User: How does the starting design sit on its target, the Immunity protein 35 domain-containing protein from Acinetobacter?

Target: MNFIQAKEIALKELTEISNYLGEKCIFFKTYEVKDKGWVFSYNTEEYLLKQNYSHALAGNHPMFVTLDGKLKYINLEEYDKLFENTWTKVIVE

Starting binder: DLEKIFKEVKEKIKGKSKEEQIEIMYDFFLILSENLSREERIEFLKIARGVLSKMYEKIQKVNSIEDIIKVFKKSVYKLIKSKKFKELVKNKN

This is the structural model for those sequences.
């Protein structure tokens, strides 16, 4: 599995979240973790681009897409453990 | 142990900007939702957004660490005592 395929999986999930909330969400922190997969952090466009804190989400655990194409949400402890490994930041639109 | 958490948050927000203080408080709400399933997490995003939007507005109107923590405490209690949140965590430990 490559980054493009992982992004497509994560974006499908993000679109469902956006539709459920009734407002657009976007990715902002995306990392490739060597030999493990990709981490996608998200929040609302209003918060990220316009700094509108009343639109900031809570409970928006990052998405993690594994090398075999499974998507799961990771908690703060899991997130920190992933960043103890070799990683690179990926710029996402 | 909410009082331990409130004490830790109070110490962490000292000397921080309002933006940093809000981010620290939002991390705590990730803890509240960390054991939820995918569908439950999406529902939690909607439930928490209303509480957090009001918390943000109230925090903008106060200046002391004491008052900021009071607003945070009230927001946490409002969320965890809500009927919708209790239903989400009913089957968790």
């Amino acid at each position: 599995m490559n980054f493009i395929q992982a992004k497509e999986i994560a974006l499908k999930e993000l679109t469902e979240i956006s539709n459920y909330l009734g407002e657009k969400c976007i990715f902002f922190k995306t990392y490739e973790v060597k030999d493990k997969g990709w981490v996608f952090s998200y929040n609302t466009e209003e918060y990220l681009l316009k700094q509108n804190y009343s639109h900031a989400l809570a409970g928006n655990h990052p998405m993690f897409v594994t090398l075999d194409g499974k998507l799961k949400y990771i908690n703060l402890e899991e997130y920190d453990k992933l960043f103890e490994n070799t990683w690179t930041k990926v710029i996402v639109e | 142990d909410l009082e331990k958490i409130f004490k830790e948050v109070k110490e962490k927000i000292k000397g921080k900007s309002k933006e940093e203080q809000i981010e620290i408080m939002y991390d705590f709400f990730l803890i509240l939702s960390e054991n939820l399933s995918r569908e439950e997490r999406i529902e939690f995003l909607k439930i928490a957004r209303g509480v957090l939007s009001k918390m943000y507005e109230k925090i903008q109107k106060v200046n002391s660490i004491e008052d900021i923590i009071k607003v945070f405490k009230k927001s946490v209690y409002k969320l965890i005592k809500s009927k919708k949140f209790k239903e989400l965590v009913k089957n968790k430990n």

Reply: This 93-residue minibinder uses its second and third helices. From helix 2, Y26, F29 and L30 cover the target's loop from A56 to H61. From helix 3, R38 pairs with target E13 and E16, I42 and K46 lean on target Y20, L45 meets the loop, and R49 pairs with target E23. All structures and binding effects here are predictions and may be mistaken.

User: What happens with the binder swaps E34Y and I42K?

Reply: Predicted affinity decreases. I42 rests against target I17 and Y20, while E34 only grazes the target. The variant has no reliable pose, so a penalty for putting charge on that hydrophobic patch is only a guess.

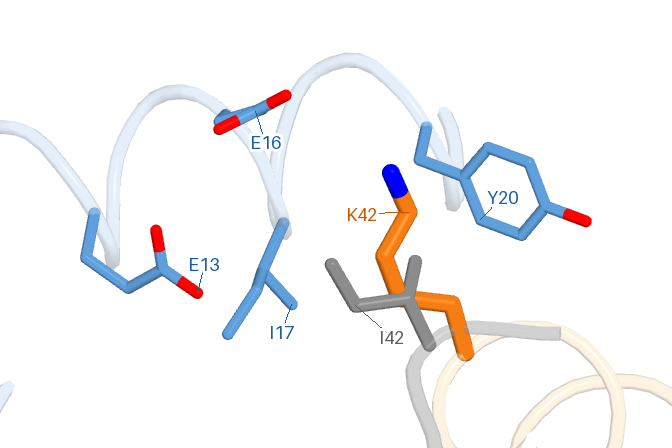
I42K near target I17 and Y20, with the old side chain gray, the new one orange and target residues blue. Throughout, dashed lines are the polar contacts of just the one model drawn; the description keeps to bonds found in a majority of the models.

User: And E23M, E34T, E43F and L45N?

Reply: This design scores below the start, with no dependable placement. Phenylalanine cannot keep E43's hydrogen bond to target Y20, and asparagine offers less nonpolar surface than L45 against target G59 and N60. Either could matter.

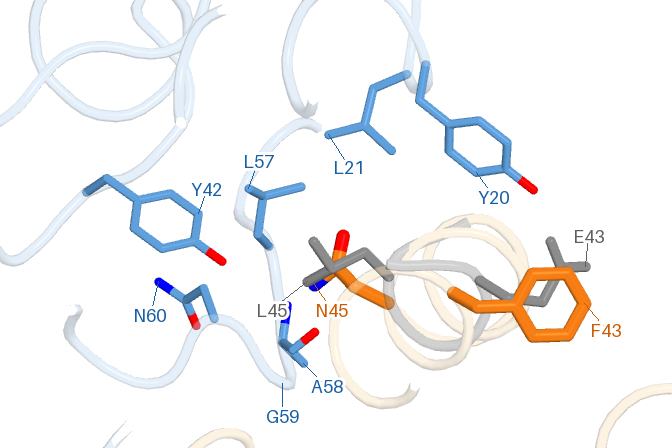
L45N and E43F, overlaid on the earlier pose, near target Y20, G59 and N60.

User: What about E34R, I42V, F44Y and K46R?

Reply: Predicted affinity falls, and the pose is uncertain. I42 and K46 share target Y20, and F44 lies against target G59. Even conservative swaps may disturb those fits, but none is isolated.

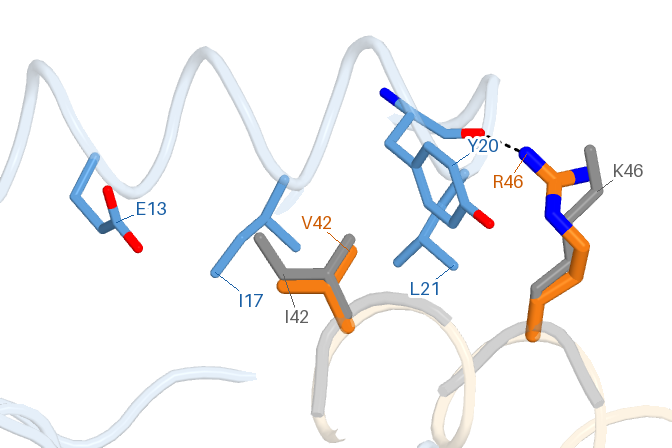
I42V and K46R near target I17, Y20 and L21.

User: How do E19W and K46W fare?

Reply: They score below the start. E19 skims target Y53, and K46 lies along target Y20. Two bulky rings might crowd the interface, though no trustworthy pose shows it.

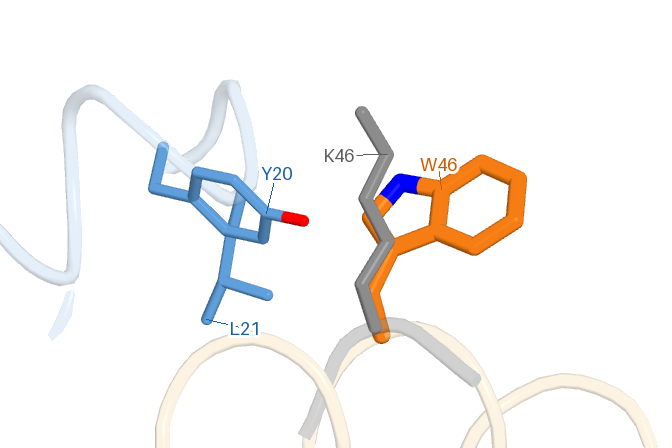
K46W near target Y20 and L21.

User: What does Y26F do?

Reply: Predicted affinity increases greatly, making this the running best. Y26 touches target A56 and L57; F26 touches A56 and A58. Binder S33 also gains a hydrogen bond to the backbone of target G59. Only a hydroxyl is removed, so this largely nonpolar stretch probably prefers a plain ring.

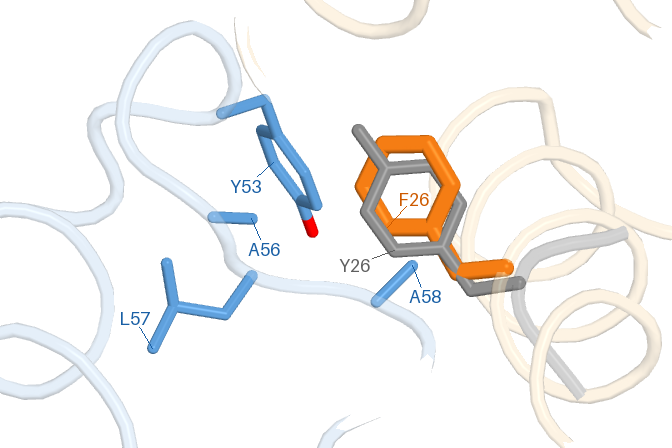
Y26F near target A56, L57 and A58.

User: With F26 kept, what about R41K and L88I?

Reply: The pair scores above the running best and replaces it. K41 still lies against target H61 and Y73 but lacks arginine's hydrogen bond to H61. Position 88 stays off the interface, and binder S33 loses its new bond. The contacts don't readily explain the gain.

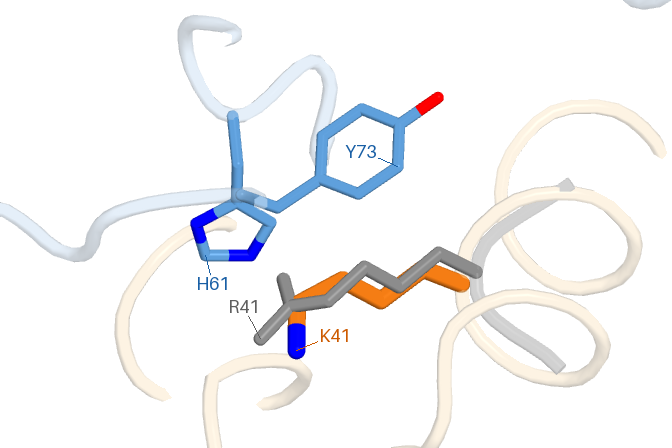
R41K near target H61 and Y73.

User: On that design, what about R38F, L45M, K46H and S53R?

Reply: Predicted affinity decreases sharply, and no convincing pose emerges. Phenylalanine cannot form R38's salt bridges with target E13 and E16. L45's fit against target Y42 and K46's hydrogen bond to the target's Y20 backbone are also at risk.

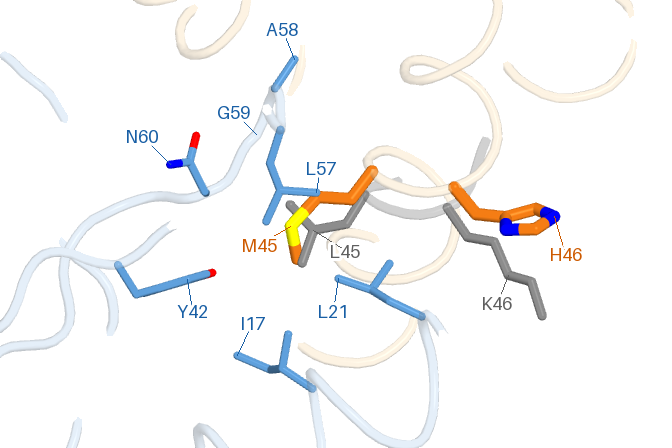
L45M and K46H near target L21, Y42, G59 and N60.

User: And E43K with S53A?

Reply: Predicted affinity is essentially unchanged, so neither is kept. Position 43 only brushes target Y20 with either charge. A53 sits closer against target S54, while binder R49 loses touch with target L57.

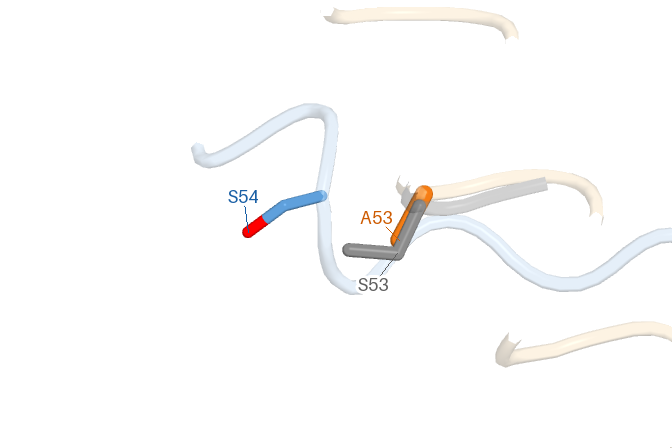
S53A near target S54.

User: What about I22V, D27I, R49K and K74E?

Reply: They score level with the running best, which stays. K49 preserves arginine's salt bridge to target E23 and hydrogen bond to the target's L21 backbone, so either positive side chain seems adequate. Position 27 loosens from target L76; 22 and 74 make no lasting contact.

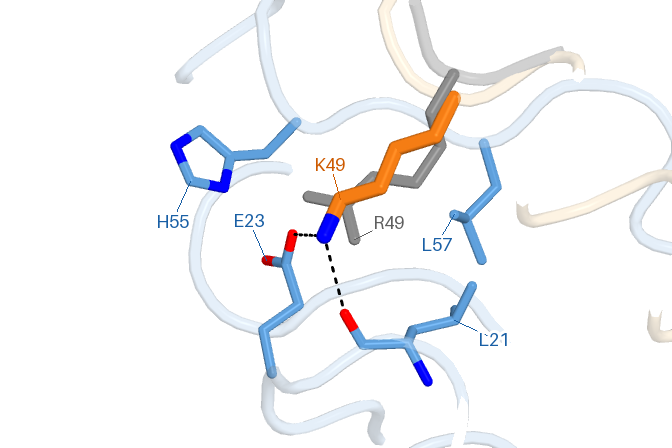
R49K near target L21, E23 and L57.

User: How about L30R and E43K?

Reply: Predicted affinity decreases. R30 keeps the backbone hydrogen bond to target H61 but loses leucine's contacts with target N60 and L76. K43 remains peripheral, making L30R the likelier cause.

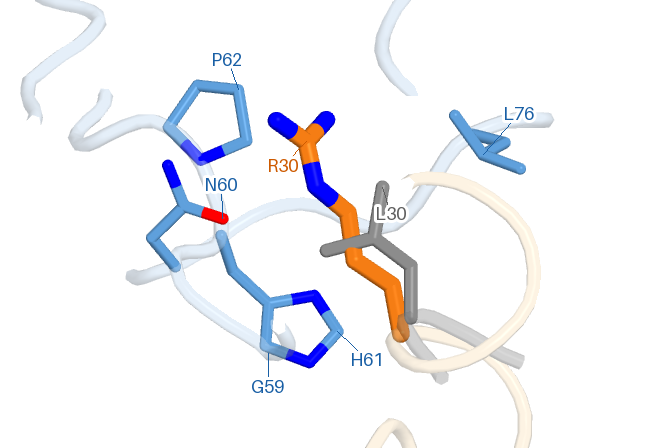
L30R near target N60, H61 and L76.

User: And F26W, D27P, E34A and K41E?

Reply: This scores far below the running best, and its placement is unresolved. Tryptophan may crowd target A56, proline may distort helix 2, alanine cannot keep E34's hydrogen bond to target N75, and K41E reverses a charge beside target H61. Their effects can't be separated.

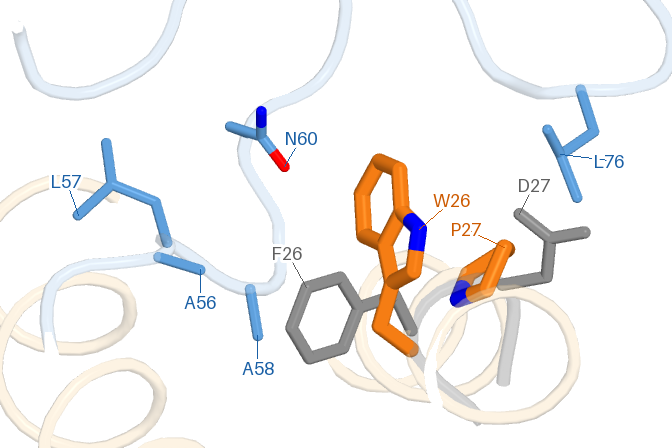
F26W and D27P, overlaid on the earlier pose, near target A56 and L76.

User: What does E34Q do alone?

Reply: Predicted affinity holds about steady, and E34 stays. Glutamine gives up the hydrogen bond to target N75 and merely grazes it and H61, suggesting that bond contributes little.

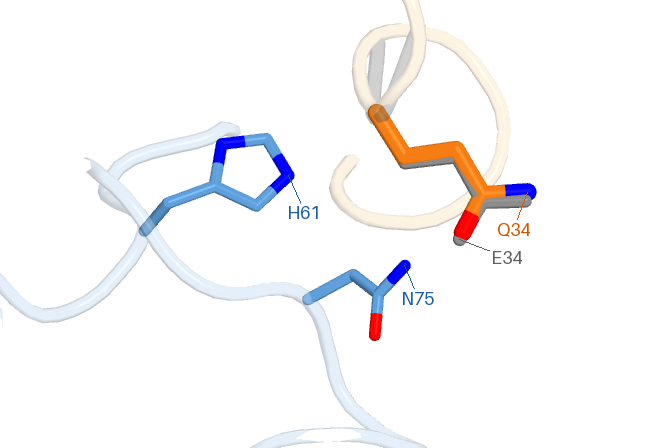
E34Q near target H61 and N75.

User: What about D27E, R38K, I42L and V51I?

Reply: There is a large decrease in predicted affinity. K38 keeps both salt bridges but fits less closely against target E13, and L42 still meets target I17 and Y20. E27 loosens from target L76, and binder K41 leaves target H61. Such modest shifts hardly explain the drop, though precise shape may matter.

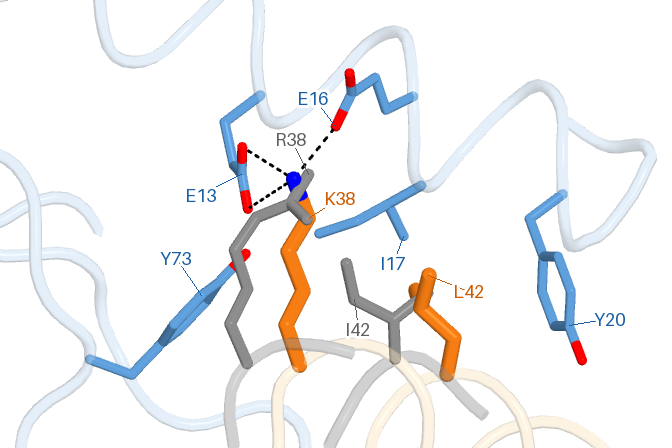
R38K and I42L near target E13, E16, I17 and Y20.

User: And E19W by itself?

Reply: It scores about even with the running best and isn't kept. Both side chains touch target Y53. That tolerance points to K46W in the earlier pairing, although the background differs.

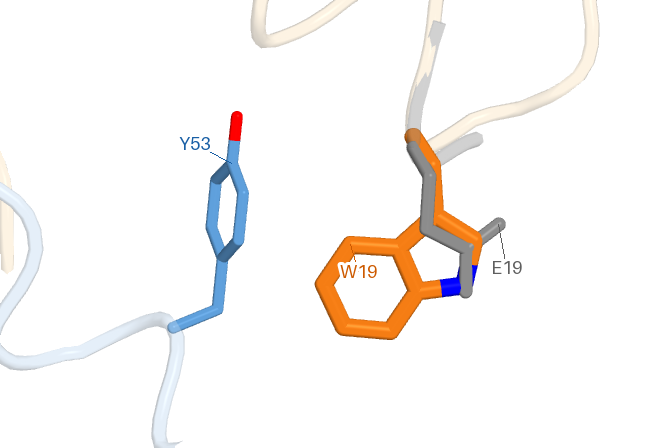
E19W near target Y53.

User: How do L30W, R38K, F44M and L45P fare?

Reply: Predicted affinity drops steeply, with no credible pose. L30, F44 and L45 all converge on target G59. Tryptophan may not fit there, and proline could kink helix 3.

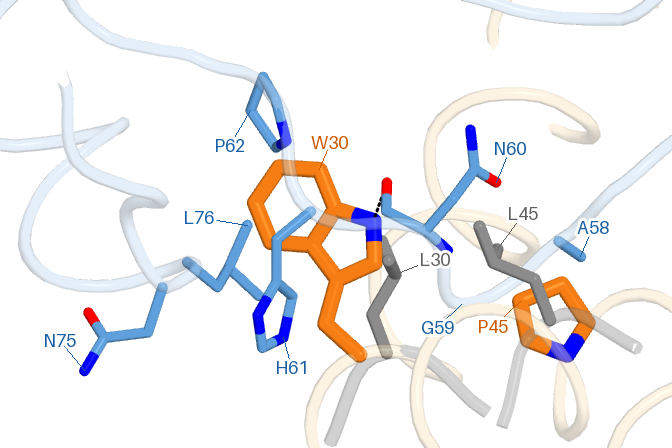
L30W and L45P near target G59, N60 and H61.

User: What about E34M and K46I?

Reply: The design scores far below the running best. I46 still touches target Y20 and L21 but cannot hydrogen-bond to the Y20 backbone. M34 loses the bond to target N75, and binder R49 slips off target L57. Since E34Q sheds the N75 bond harmlessly, K46I is the stronger suspect.

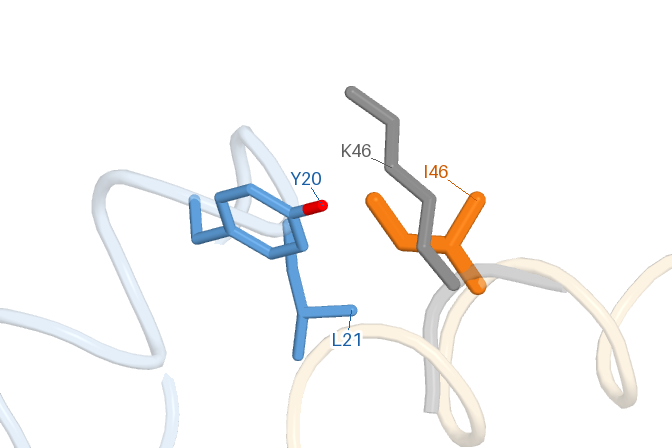
K46I near target Y20 and L21.

User: And L30R, E43D, A48M and L52Y?

Reply: Predicted affinity decreases despite added contacts. R30 hydrogen-bonds to the target's N60 backbone, D43 bonds to target Y20, M48 reaches target A58, and Y52 meets target Y53 and A56. However, binder F26 leaves target A56 and L45 leaves target G59. Those losses, or partly burying arginine's charge, may outweigh the gains.

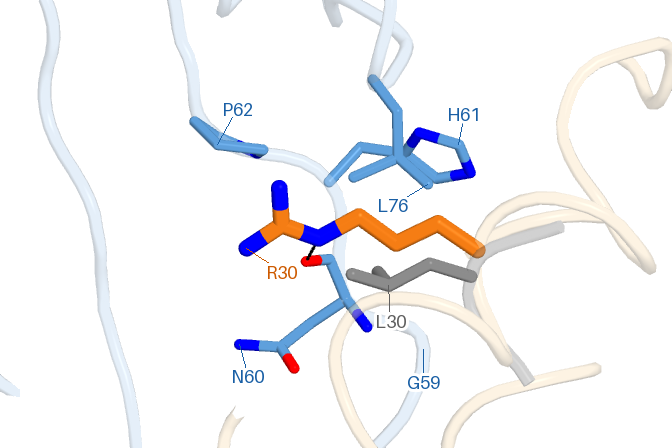
L30R near target N60, H61, P62 and L76.

User: What about I31K, E43K, R49K and L52Q?

Reply: This design scores above the running best and takes its place. Q52 keeps leucine's contact with target A58 and adds hydrogen bonds to the backbone of target Y53 and A56. K49 retains the salt bridge to target E23, trading its bond to L21 for contact with H55. K31 and K43 contribute little contact. Q52's amide plausibly helps by satisfying exposed backbone groups, but it isn't tested alone.

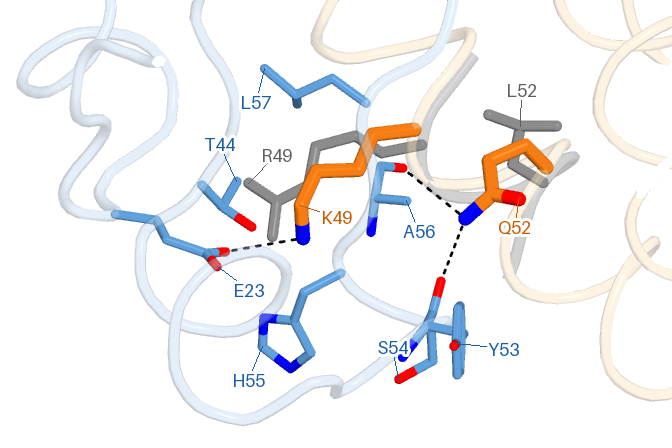
R49K and L52Q near target E23, Y53, H55 and A56.

User: Which design is best overall?

Reply: That last one, carrying Y26F, I31K, R41K, E43K, R49K, L52Q and L88I. Its predicted affinity is far above the start's, and its interface is modelled confidently.

Final binder: DLEKIFKEVKEKIKGKSKEEQIEIMFDFFLKLSENLSREEKIKFLKIAKGVQSKMYEKIQKVNSIEDIIKVFKKSVYKLIKSKKFKEIVKNKN

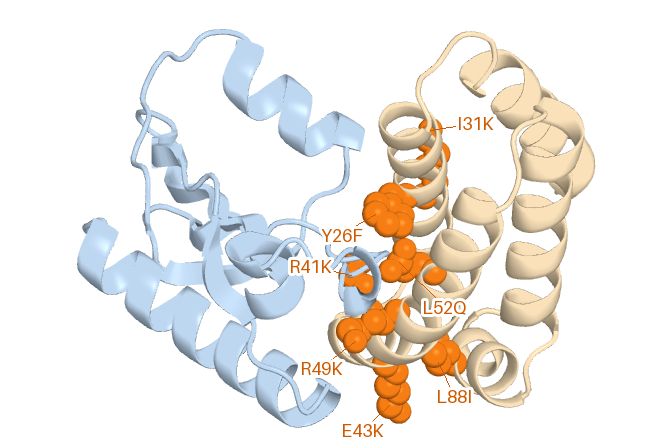
The final complex, with the target pale blue, the binder pale orange and changed side chains as orange spheres.

User: What does this target want from a binder?

Reply: The predictions favor nonpolar cover for the target's A56–H61 loop: F29, L30, F44, L45 and, best supported, phenylalanine at 26. Along the target's E13–L21 helix, they favor keeping R38 for the glutamates, I42 for the hydrophobic patch and K46 for the backbone hydrogen bond. Lysine works at 41, either lysine or arginine at 49 suits target E23, and glutamine at 52 can bond to the target's backbone. Binder positions 19 and 43 look tolerant.

The predictions disfavor arginine at 30, replacing 38, 42, 45 or 46, and prolines in the contacting helices, though that evidence comes from combined swaps.